# Designing a minibinder against a YCII-related protein

The target is a YCII-related domain-containing protein from Pasteurellaceae, or possibly a single domain of it.

Target sequence: MFLVQISLEPSEAVNGLLDGHRAWLKQYAEEGNFLLFGPYDNHQGGLILSQADSEETLQAILSEDVFYHNGLADYQVTAFNPRWINAEGLQAQIV

The starting design is a 77-residue minibinder: SEEEEKRIRKEARKILKKVLKEYKKIKKQMIAAGEKFDLNAAMRAKQKAAYLYRDEVESPAIMRMMIKFFFEYLESQ

Structure prediction before any mutation:
């Protein structure tokens, strides 16, 4: 699995592209690739939990984000092996 | 189609050749600045280099093929 940390500076350019960014998130969430995502409390980025098969596949998905193409965000990817999950606990956070 | 895939591969290699020249410059700068050059650093350098040529990328299919070839390049290093 992969943890993606997105960093950005709030700006008019970011605001103007938010709909495209959110459509990209929705697309890959509905596809089943993005298992969890949300903005940081400070609104200077967000976090994605992805089940992409490889970093190559994940980087291709990230490149379709309008923030990526416009040079507005930085992406840090960390591969990890999940050992445990509380699925009911996670679901309770998304009401 | 096979013809469209050949066109995508050819275009992706052409653009990536330009991107790799700039990537190597950025990589040298990052290392000289004392950065640890791991895969995240490589992807950041590639993203910065690719941004210079973003207007040459006609479609998402070309972008995906460039990423595939970039990973092949990294494996060959």
């Amino acid at each position: 699995m992969f943890l993606v940390q997105i960093s950005l500076e709030p700006s008019e350019a970011v605001n103007g592209l938010l709909d495209g960014h959110r459509a990209w998130l929705k697309q890959y969430a509905e596809e089943g690739n993005f298992l969890l995502f949300g903005p940081y409390d400070n609104h200077q980025g967000g976090l994605i939990l992805s089940q992409a098969d490889s970093e190559e596949t994940l980087q291709a998905i990230l490149s379709e984000d309008v923030f990526y193409h416009n040079g507005l965000a930085d992406y840090q990817v960390t591969a990890f092996n999940p050992r445990w999950i509380n699925a009911e606990g996670l679901q309770a956070q998304i009401v | 189609s096979e013809e469209e895939e050949k066109r995508i591969r050819k275009e992706a290699r052409k653009i990536l050749k330009k991107v790799l020249k700039e990537y190597k410059k950025i990589k040298k700068q990052m290392i000289a600045a004392g950065e640890k050059f791991d895969l995240n650093a490589a992807m950041r350098a590639k993203q910065k280099a690719a941004y210079l040529y973003r207007d040459e990328v006609e479609s998402p299919a070309i972008m995906r093929m460039m990423i595939k070839f970039f990973f092949e390049y990294l494996e060959s290093q």

The target's site runs along a helical surface from Glu55 to Asn70, through a loop containing Gly71 and Ala73, and into a strand from Asp74 to Val77. The binder faces it with helices 2 and 3.

Every structure and outcome here is a model prediction, so experiments might show different effects on binding. Each variant is made from, and compared with, the best design so far, called the incumbent.

## 1. L39F + K68F

Problem: What happens when L39F + K68F puts a phenylalanine on each contacting helix?

Solution: The variant underperforms in silico and is dropped. In the incumbent, binder Leu39 rests against target Glu55, and binder Lys68 against target Glu56. Aromatic rings may suit these acidic neighbours poorly, but the variant cannot be placed reliably, so its contacts are unknown.

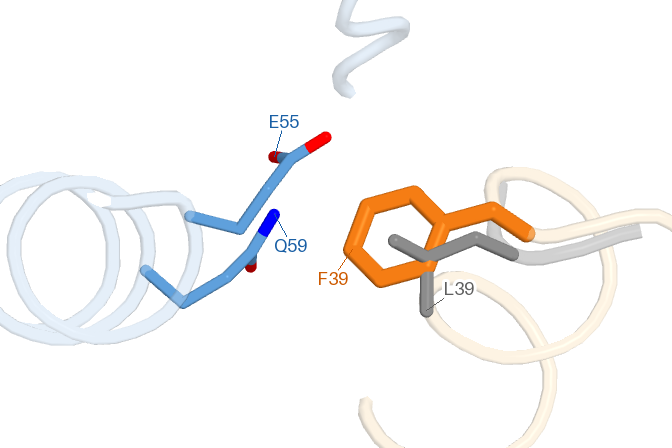
L39F beside target Glu55 and Gln59, with the old side chain in gray, the new one in orange and target residues in blue. In every panel, a dashed line is a polar contact in that particular model; the text goes by what most predictions agree on, which may be fewer bonds.

## 2. N40R + R54K

Problem: How does the design respond to N40R + R54K, both on helix 2?

Solution: It is expected to be a much weaker binder, so the incumbent stays. Binder Asn40 originally touches target Gln76 and Val77 and hydrogen-bonds to the Val77 backbone, while binder Arg54 meets target His69. No dependable pose emerges for the variant. Arginine may be too long to reproduce that backbone bond, though either substitution could be responsible.

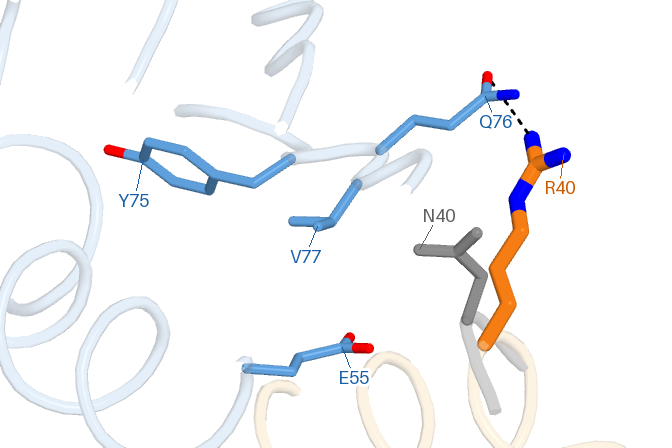
N40R with target Glu55, Tyr75, Gln76 and Val77.

## 3. Y53F + D55E

Problem: Y53F + D55E removes a hydroxyl and lengthens an acidic side chain on helix 2. What follows?

Solution: The modelled interface is essentially unchanged, and neither substitution is kept. These binder positions make no lasting target contact before or after, which probably explains why conservative changes matter so little.

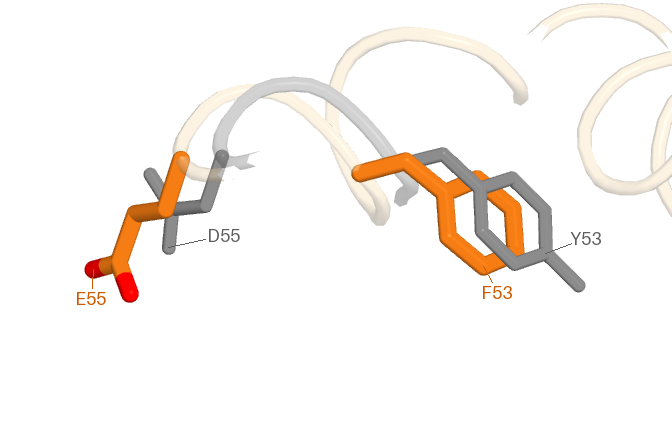
Y53F + D55E, with no target residue near enough to be drawn.

## 4. Q47F + Y51W

Problem: What does the added aromatic bulk of Q47F + Y51W do on helix 2?

Solution: The modelled interface deteriorates sharply, and the incumbent remains. Binder Gln47 normally lies against target Tyr68 and hydrogen-bonds to the backbone of target Ala73, while binder Tyr51 covers target Asn70 and Gly71. A phenylalanine side chain cannot make that bond, and tryptophan may crowd the loop. Without a trustworthy pose, both explanations are tentative.

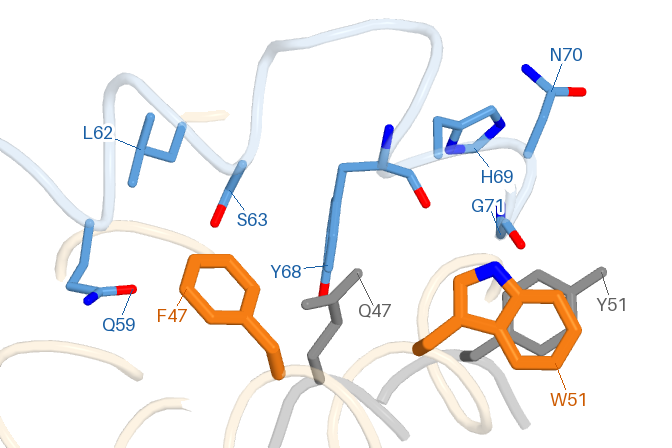
Q47F + Y51W near target Tyr68, His69, Asn70 and Gly71.

## 5. M43A + F71K

Problem: M43A + F71K shortens a side chain on helix 2 and adds a charge on helix 3. How does it fare?

Solution: It underperforms badly in silico and is discarded. In the incumbent, binder Met43 and Phe71 both press against target Gln59, with the ring also reaching target Glu55 and Glu56. The variant's placement is uncertain. Losing this shared packing plausibly costs more than lysine gains near the glutamates.

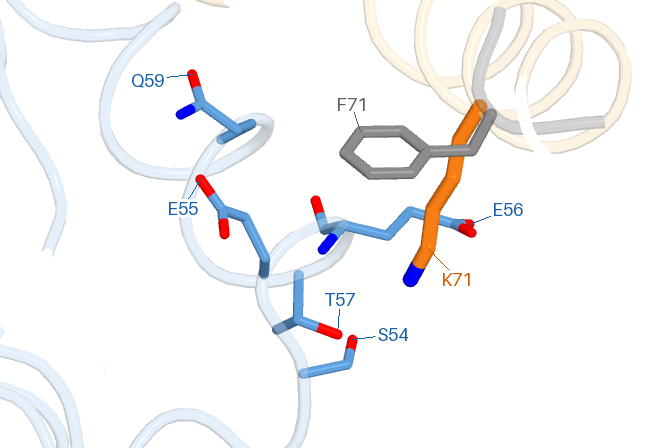
F71K laid onto the incumbent's pose, near target Glu55, Glu56 and Gln59.

## 6. L39K + S76E

Problem: What comes of L39K + S76E, which adds a base to helix 2 and an acid to helix 3?

Solution: Predicted binding is about the same, so the incumbent stands. Binder Lys39 keeps leucine's contact with target Glu55 and adds a salt bridge to it. Binder position 76 has no stable contact either way. The new bridge brings no evident net gain in this design.

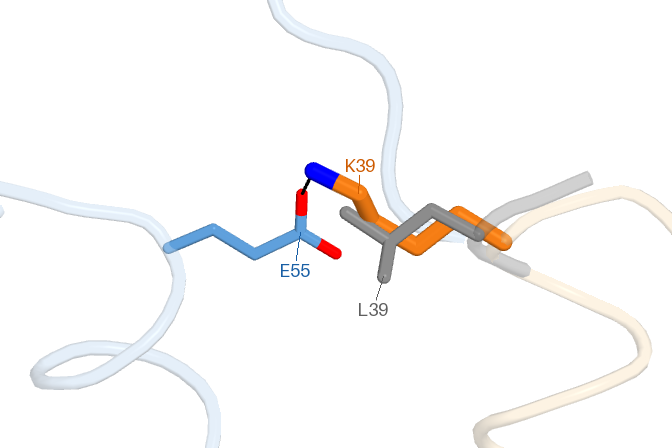
L39K beside target Glu55.

## 7. K46R + P60K

Problem: What is the effect of K46R + P60K, on helices 2 and 3 respectively?

Solution: The modelled interface improves, and this variant becomes the incumbent. Binder Lys46 only grazes target Tyr68, whereas arginine hydrogen-bonds to it. Binder Pro60 has no regular partner, whereas lysine lies against target Glu64, whose charge complements its own. Either new contact could contribute, as could an effect of removing proline on the helix.

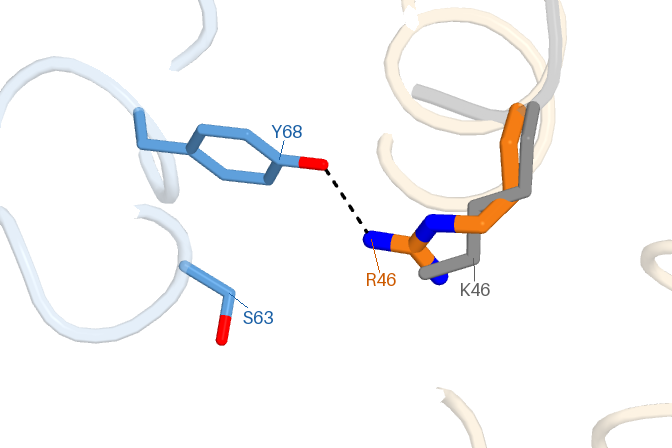
K46R with target Ser63 and Tyr68.

## 8. I67T + F71Y

Problem: I67T + F71Y adds two hydroxyl groups to helix 3. Does predicted binding change?

Solution: A weaker binder is expected, and the pair is set aside. Binder Thr67 keeps isoleucine's contact with target Ala60 and also meets Gln59. Binder Tyr71 still touches target Glu56 and Gln59 but loses Glu55, and binder Met63 shifts from target Ser63 to Glu64. This patch may prefer nonpolar partners despite its polar residues.

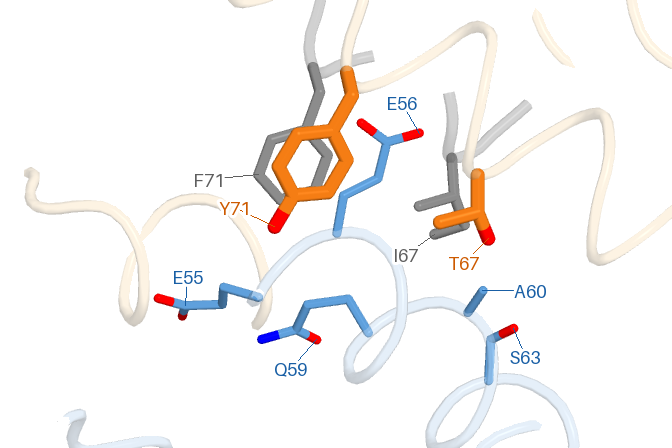
I67T + F71Y facing target Glu55, Glu56, Gln59, Ala60 and Ser63.

## 9. N40H + K68R

Problem: How does N40H + K68R compare with the incumbent?

Solution: It underperforms by a wide margin in silico and is not kept. Binder His40 only brushes target Gln76 and Val77, without asparagine's backbone hydrogen bond. Binder Arg68 meets target Glu56 just as lysine does. Position 40 is therefore the likelier cause, in line with variant 2, although neither variant changes it alone.

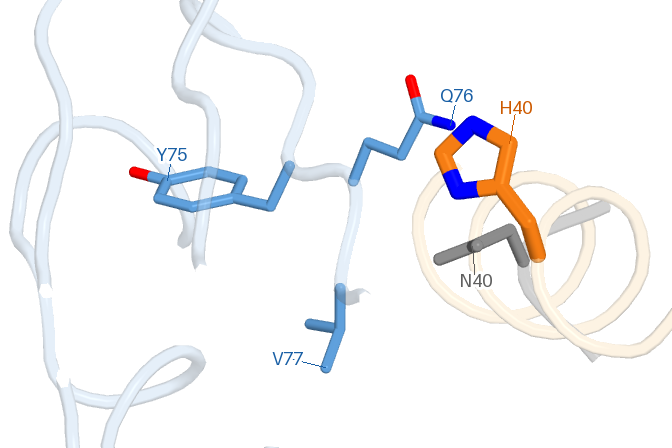
N40H beside target Tyr75, Gln76 and Val77.

## 10. M63T + F71R

Problem: What happens when M63T + F71R makes helix 3 more polar?

Solution: The modelled interface deteriorates severely, leaving the incumbent in place. The substitutions remove binder Met63, which meets target Ser63, and the ring that spans target Glu55, Glu56 and Gln59. No reliable pose shows what replaces these contacts. As in variant 5, a positive charge seems a poor exchange for that ring, though the accompanying substitution may also matter.

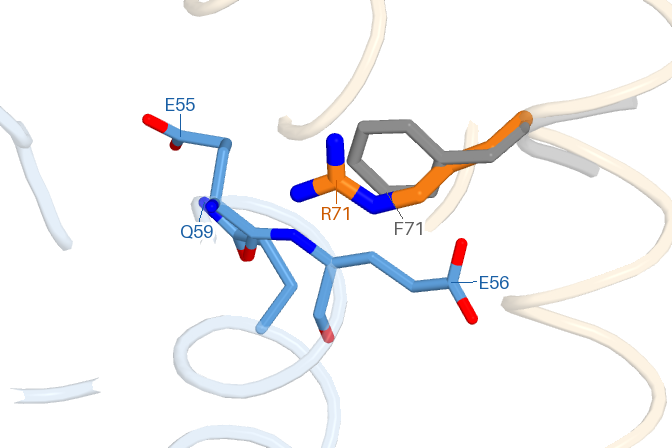
F71R superimposed on the incumbent's pose, with target Glu55, Glu56 and Gln59.

## 11. Q47M + K60P

Problem: Q47M + K60P trades an amide for a thioether and restores the original proline. What results?

Solution: The variant is expected to be a weaker binder and is dropped. Binder Met47 touches target Leu62, Tyr68 and Tyr75 and makes a backbone hydrogen bond with Tyr68, but the bond to target Ala73 disappears. Binder Pro60 gives up target Glu64.

Elsewhere, binder Arg46 switches its hydrogen bonding from target Tyr68 to Gln59 and Ser63, binder Lys48 forms a salt bridge with target Asp74, and binder Asn40 loses its packing against target Val77. The new contacts apparently fail to offset those lost.

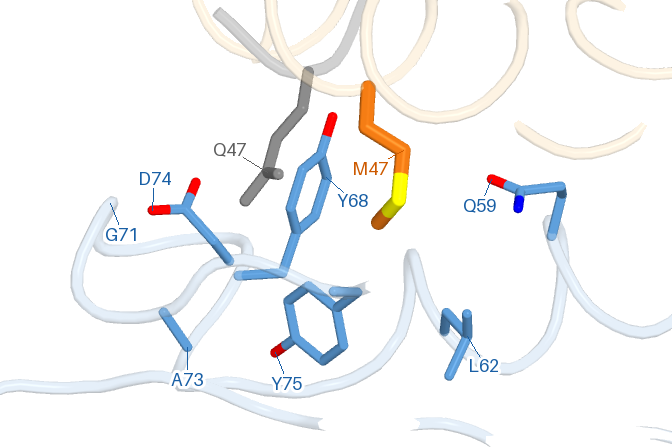
Q47M among target Leu62, Tyr68, Ala73 and Tyr75.

## 12. R46F + Y53H

Problem: Where does R46F + Y53H, on helix 2, leave the design?

Solution: It outperforms the incumbent in silico and replaces it. Binder Phe46 merely skims target Tyr68, losing arginine's hydrogen bond, and binder position 53 still has no lasting contact. Binder Gln47 gains target Tyr75, but binder Arg64 loses a hydrogen bond to target Tyr28, and binder Ile67 loses target Ala60. These contacts do not readily explain the gain.

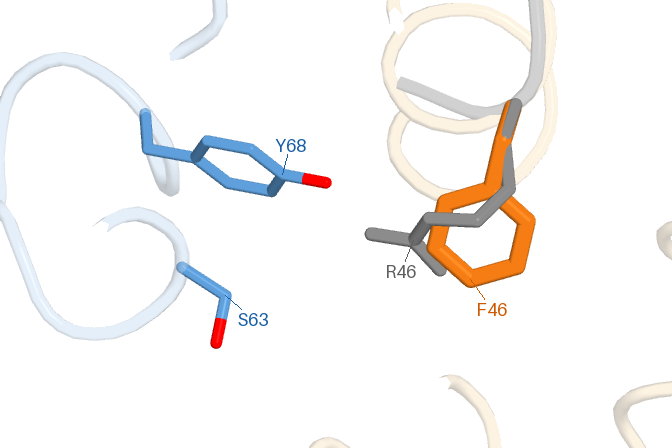
R46F near target Ser63 and Tyr68.

## 13. F46Y + R54M

Problem: F46Y + R54M adds a hydroxyl to helix 2 and removes a charge. What is the outcome?

Solution: The modelled interface deteriorates, so the incumbent holds. Binder Tyr46 touches target Tyr68 as lightly as phenylalanine does, while binder Met54 sits against target His69, which arginine only grazes in the incumbent. Binder Met63 also reaches that histidine, and binder Gln47 and Arg64 gain hydrogen bonds to the target's Tyr68 backbone and Tyr28, respectively. Added contacts leave the decline unexplained, though losing positive charge near an acidic site may contribute.

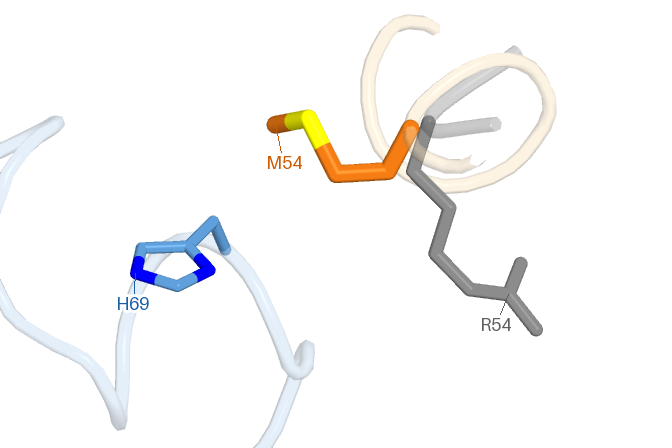
R54M beside target His69.

## 14. L39K + S76E

Problem: How does L39K + S76E, the pair from variant 6, behave in the present incumbent?

Solution: This time a stronger binder is expected, and both substitutions are carried forward. Binder Lys39 replaces leucine's packing against target Glu55 with a salt bridge, and binder Ile67 regains target Ala60. Binder Glu76, like serine, has no steady partner. The bridge may help, but it also forms in variant 6, so the benefit seems to depend on the surrounding sequence.

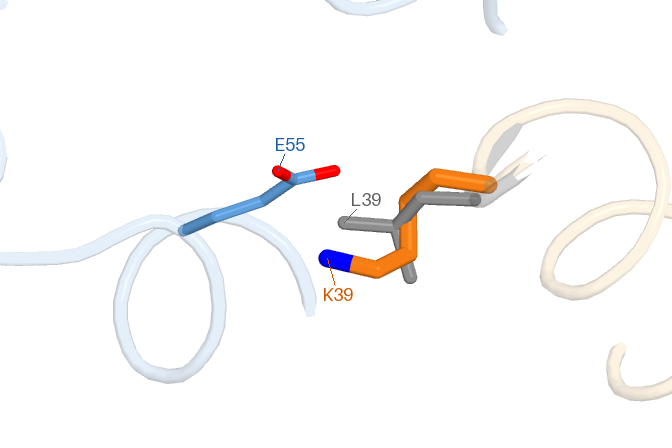
L39K with target Glu55.

## 15. F46I + I67W

Problem: What follows when F46I + I67W takes a ring off helix 2 and puts one on helix 3?

Solution: The variant underperforms heavily in silico and is rejected. In the incumbent, binder Phe46 hardly reaches target Tyr68, while binder Ile67 nestles against target Gln59 and Ala60. Tryptophan might crowd its neighbours here, or losing Phe46 might unsettle the binder. With no dependable pose, the cause stays open.

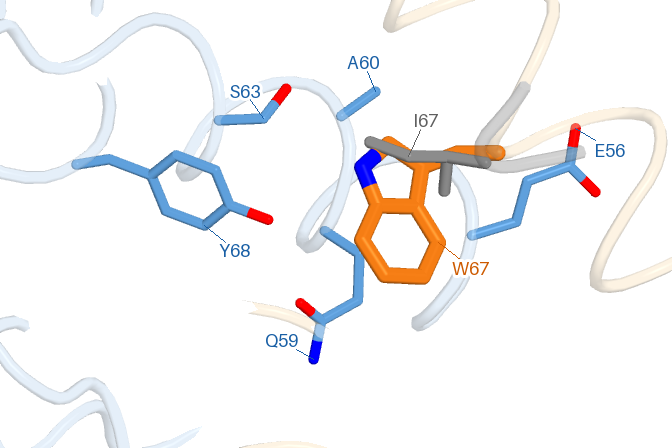
I67W near target Glu56, Gln59, Ala60, Ser63 and Tyr68.

## 16. R64I + I67W

Problem: How does the same tryptophan fare in R64I + I67W, both on helix 3?

Solution: The variant roughly matches the incumbent in silico and is not adopted. Binder Ile64 keeps arginine's contact with target Ala60 and adds Glu56 and Thr57, while binder Trp67 keeps target Gln59 and exchanges Ala60 for Glu56. Binder Met43 gains target Glu55, and binder Gln47 adds a hydrogen bond to target Gln59 and a backbone one with Tyr68.

However, binder Asn40 loses its hold on target Gln76 and Val77, perhaps cancelling those gains. Tryptophan is evidently tolerated in this setting, so its bulk alone cannot explain variant 15.

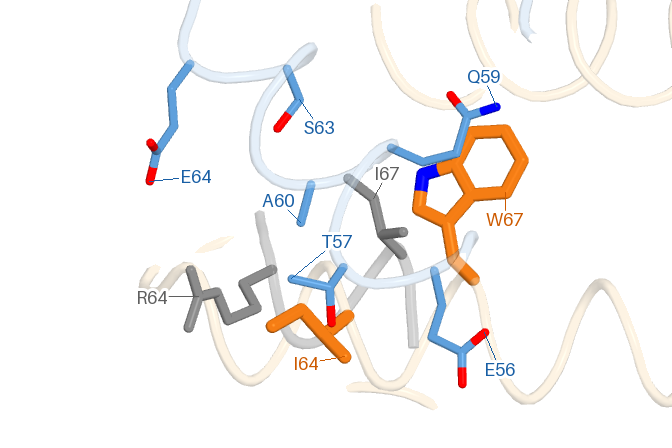
R64I + I67W facing target Glu56, Thr57, Gln59 and Ala60.

## The final design

The best design is variant 14, which carries L39K + K46F + Y53H + P60K + S76E relative to the start. It is expected to be a much stronger binder than the starting design, and its interface is predicted with confidence.

Final sequence: SEEEEKRIRKEARKILKKVLKEYKKIKKQMIAAGEKFDKNAAMRAFQKAAYLHRDEVESKAIMRMMIKFFFEYLEEQ

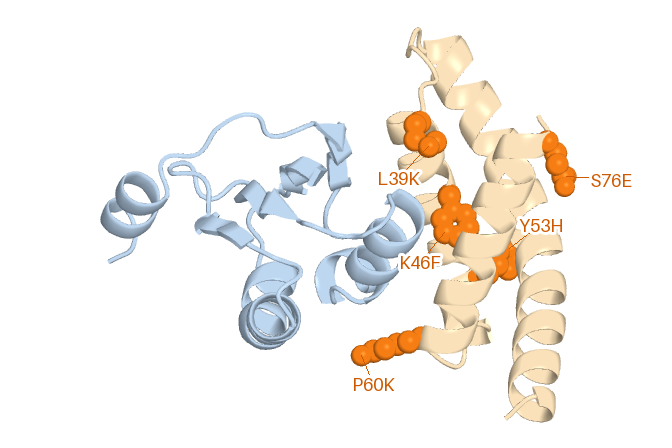
The final complex, with the target in pale blue, the binder in pale orange and side chains that differ from the start as orange spheres.

## What this target wants from a binder

Substitutions come in pairs throughout, so preferences at single positions are inferences. Along the target's strand and loop, the predictions favor amides that hydrogen-bond to the backbone: binder Asn40 to target Val77, and binder Gln47 to target Ala73, with binder Tyr51 covering target Asn70 and Gly71. Against the target helix around Gln59, they favor nonpolar packing from binder Met43, Met63, Ile67 and Phe71.

Around that core, the favored design sets binder Lys39, Lys60 and Lys68 against target Glu55, Glu64 and Glu56, respectively. It also keeps binder Phe46 and His53, whose joint benefit has no clear explanation in the contacts.

The predictions argue against larger residues at binder position 40, nonpolar replacements at 47, and charged or hydroxyl-bearing replacements at 71. They favor preserving the backbone hydrogen bonds and nonpolar core over simply adding contacts.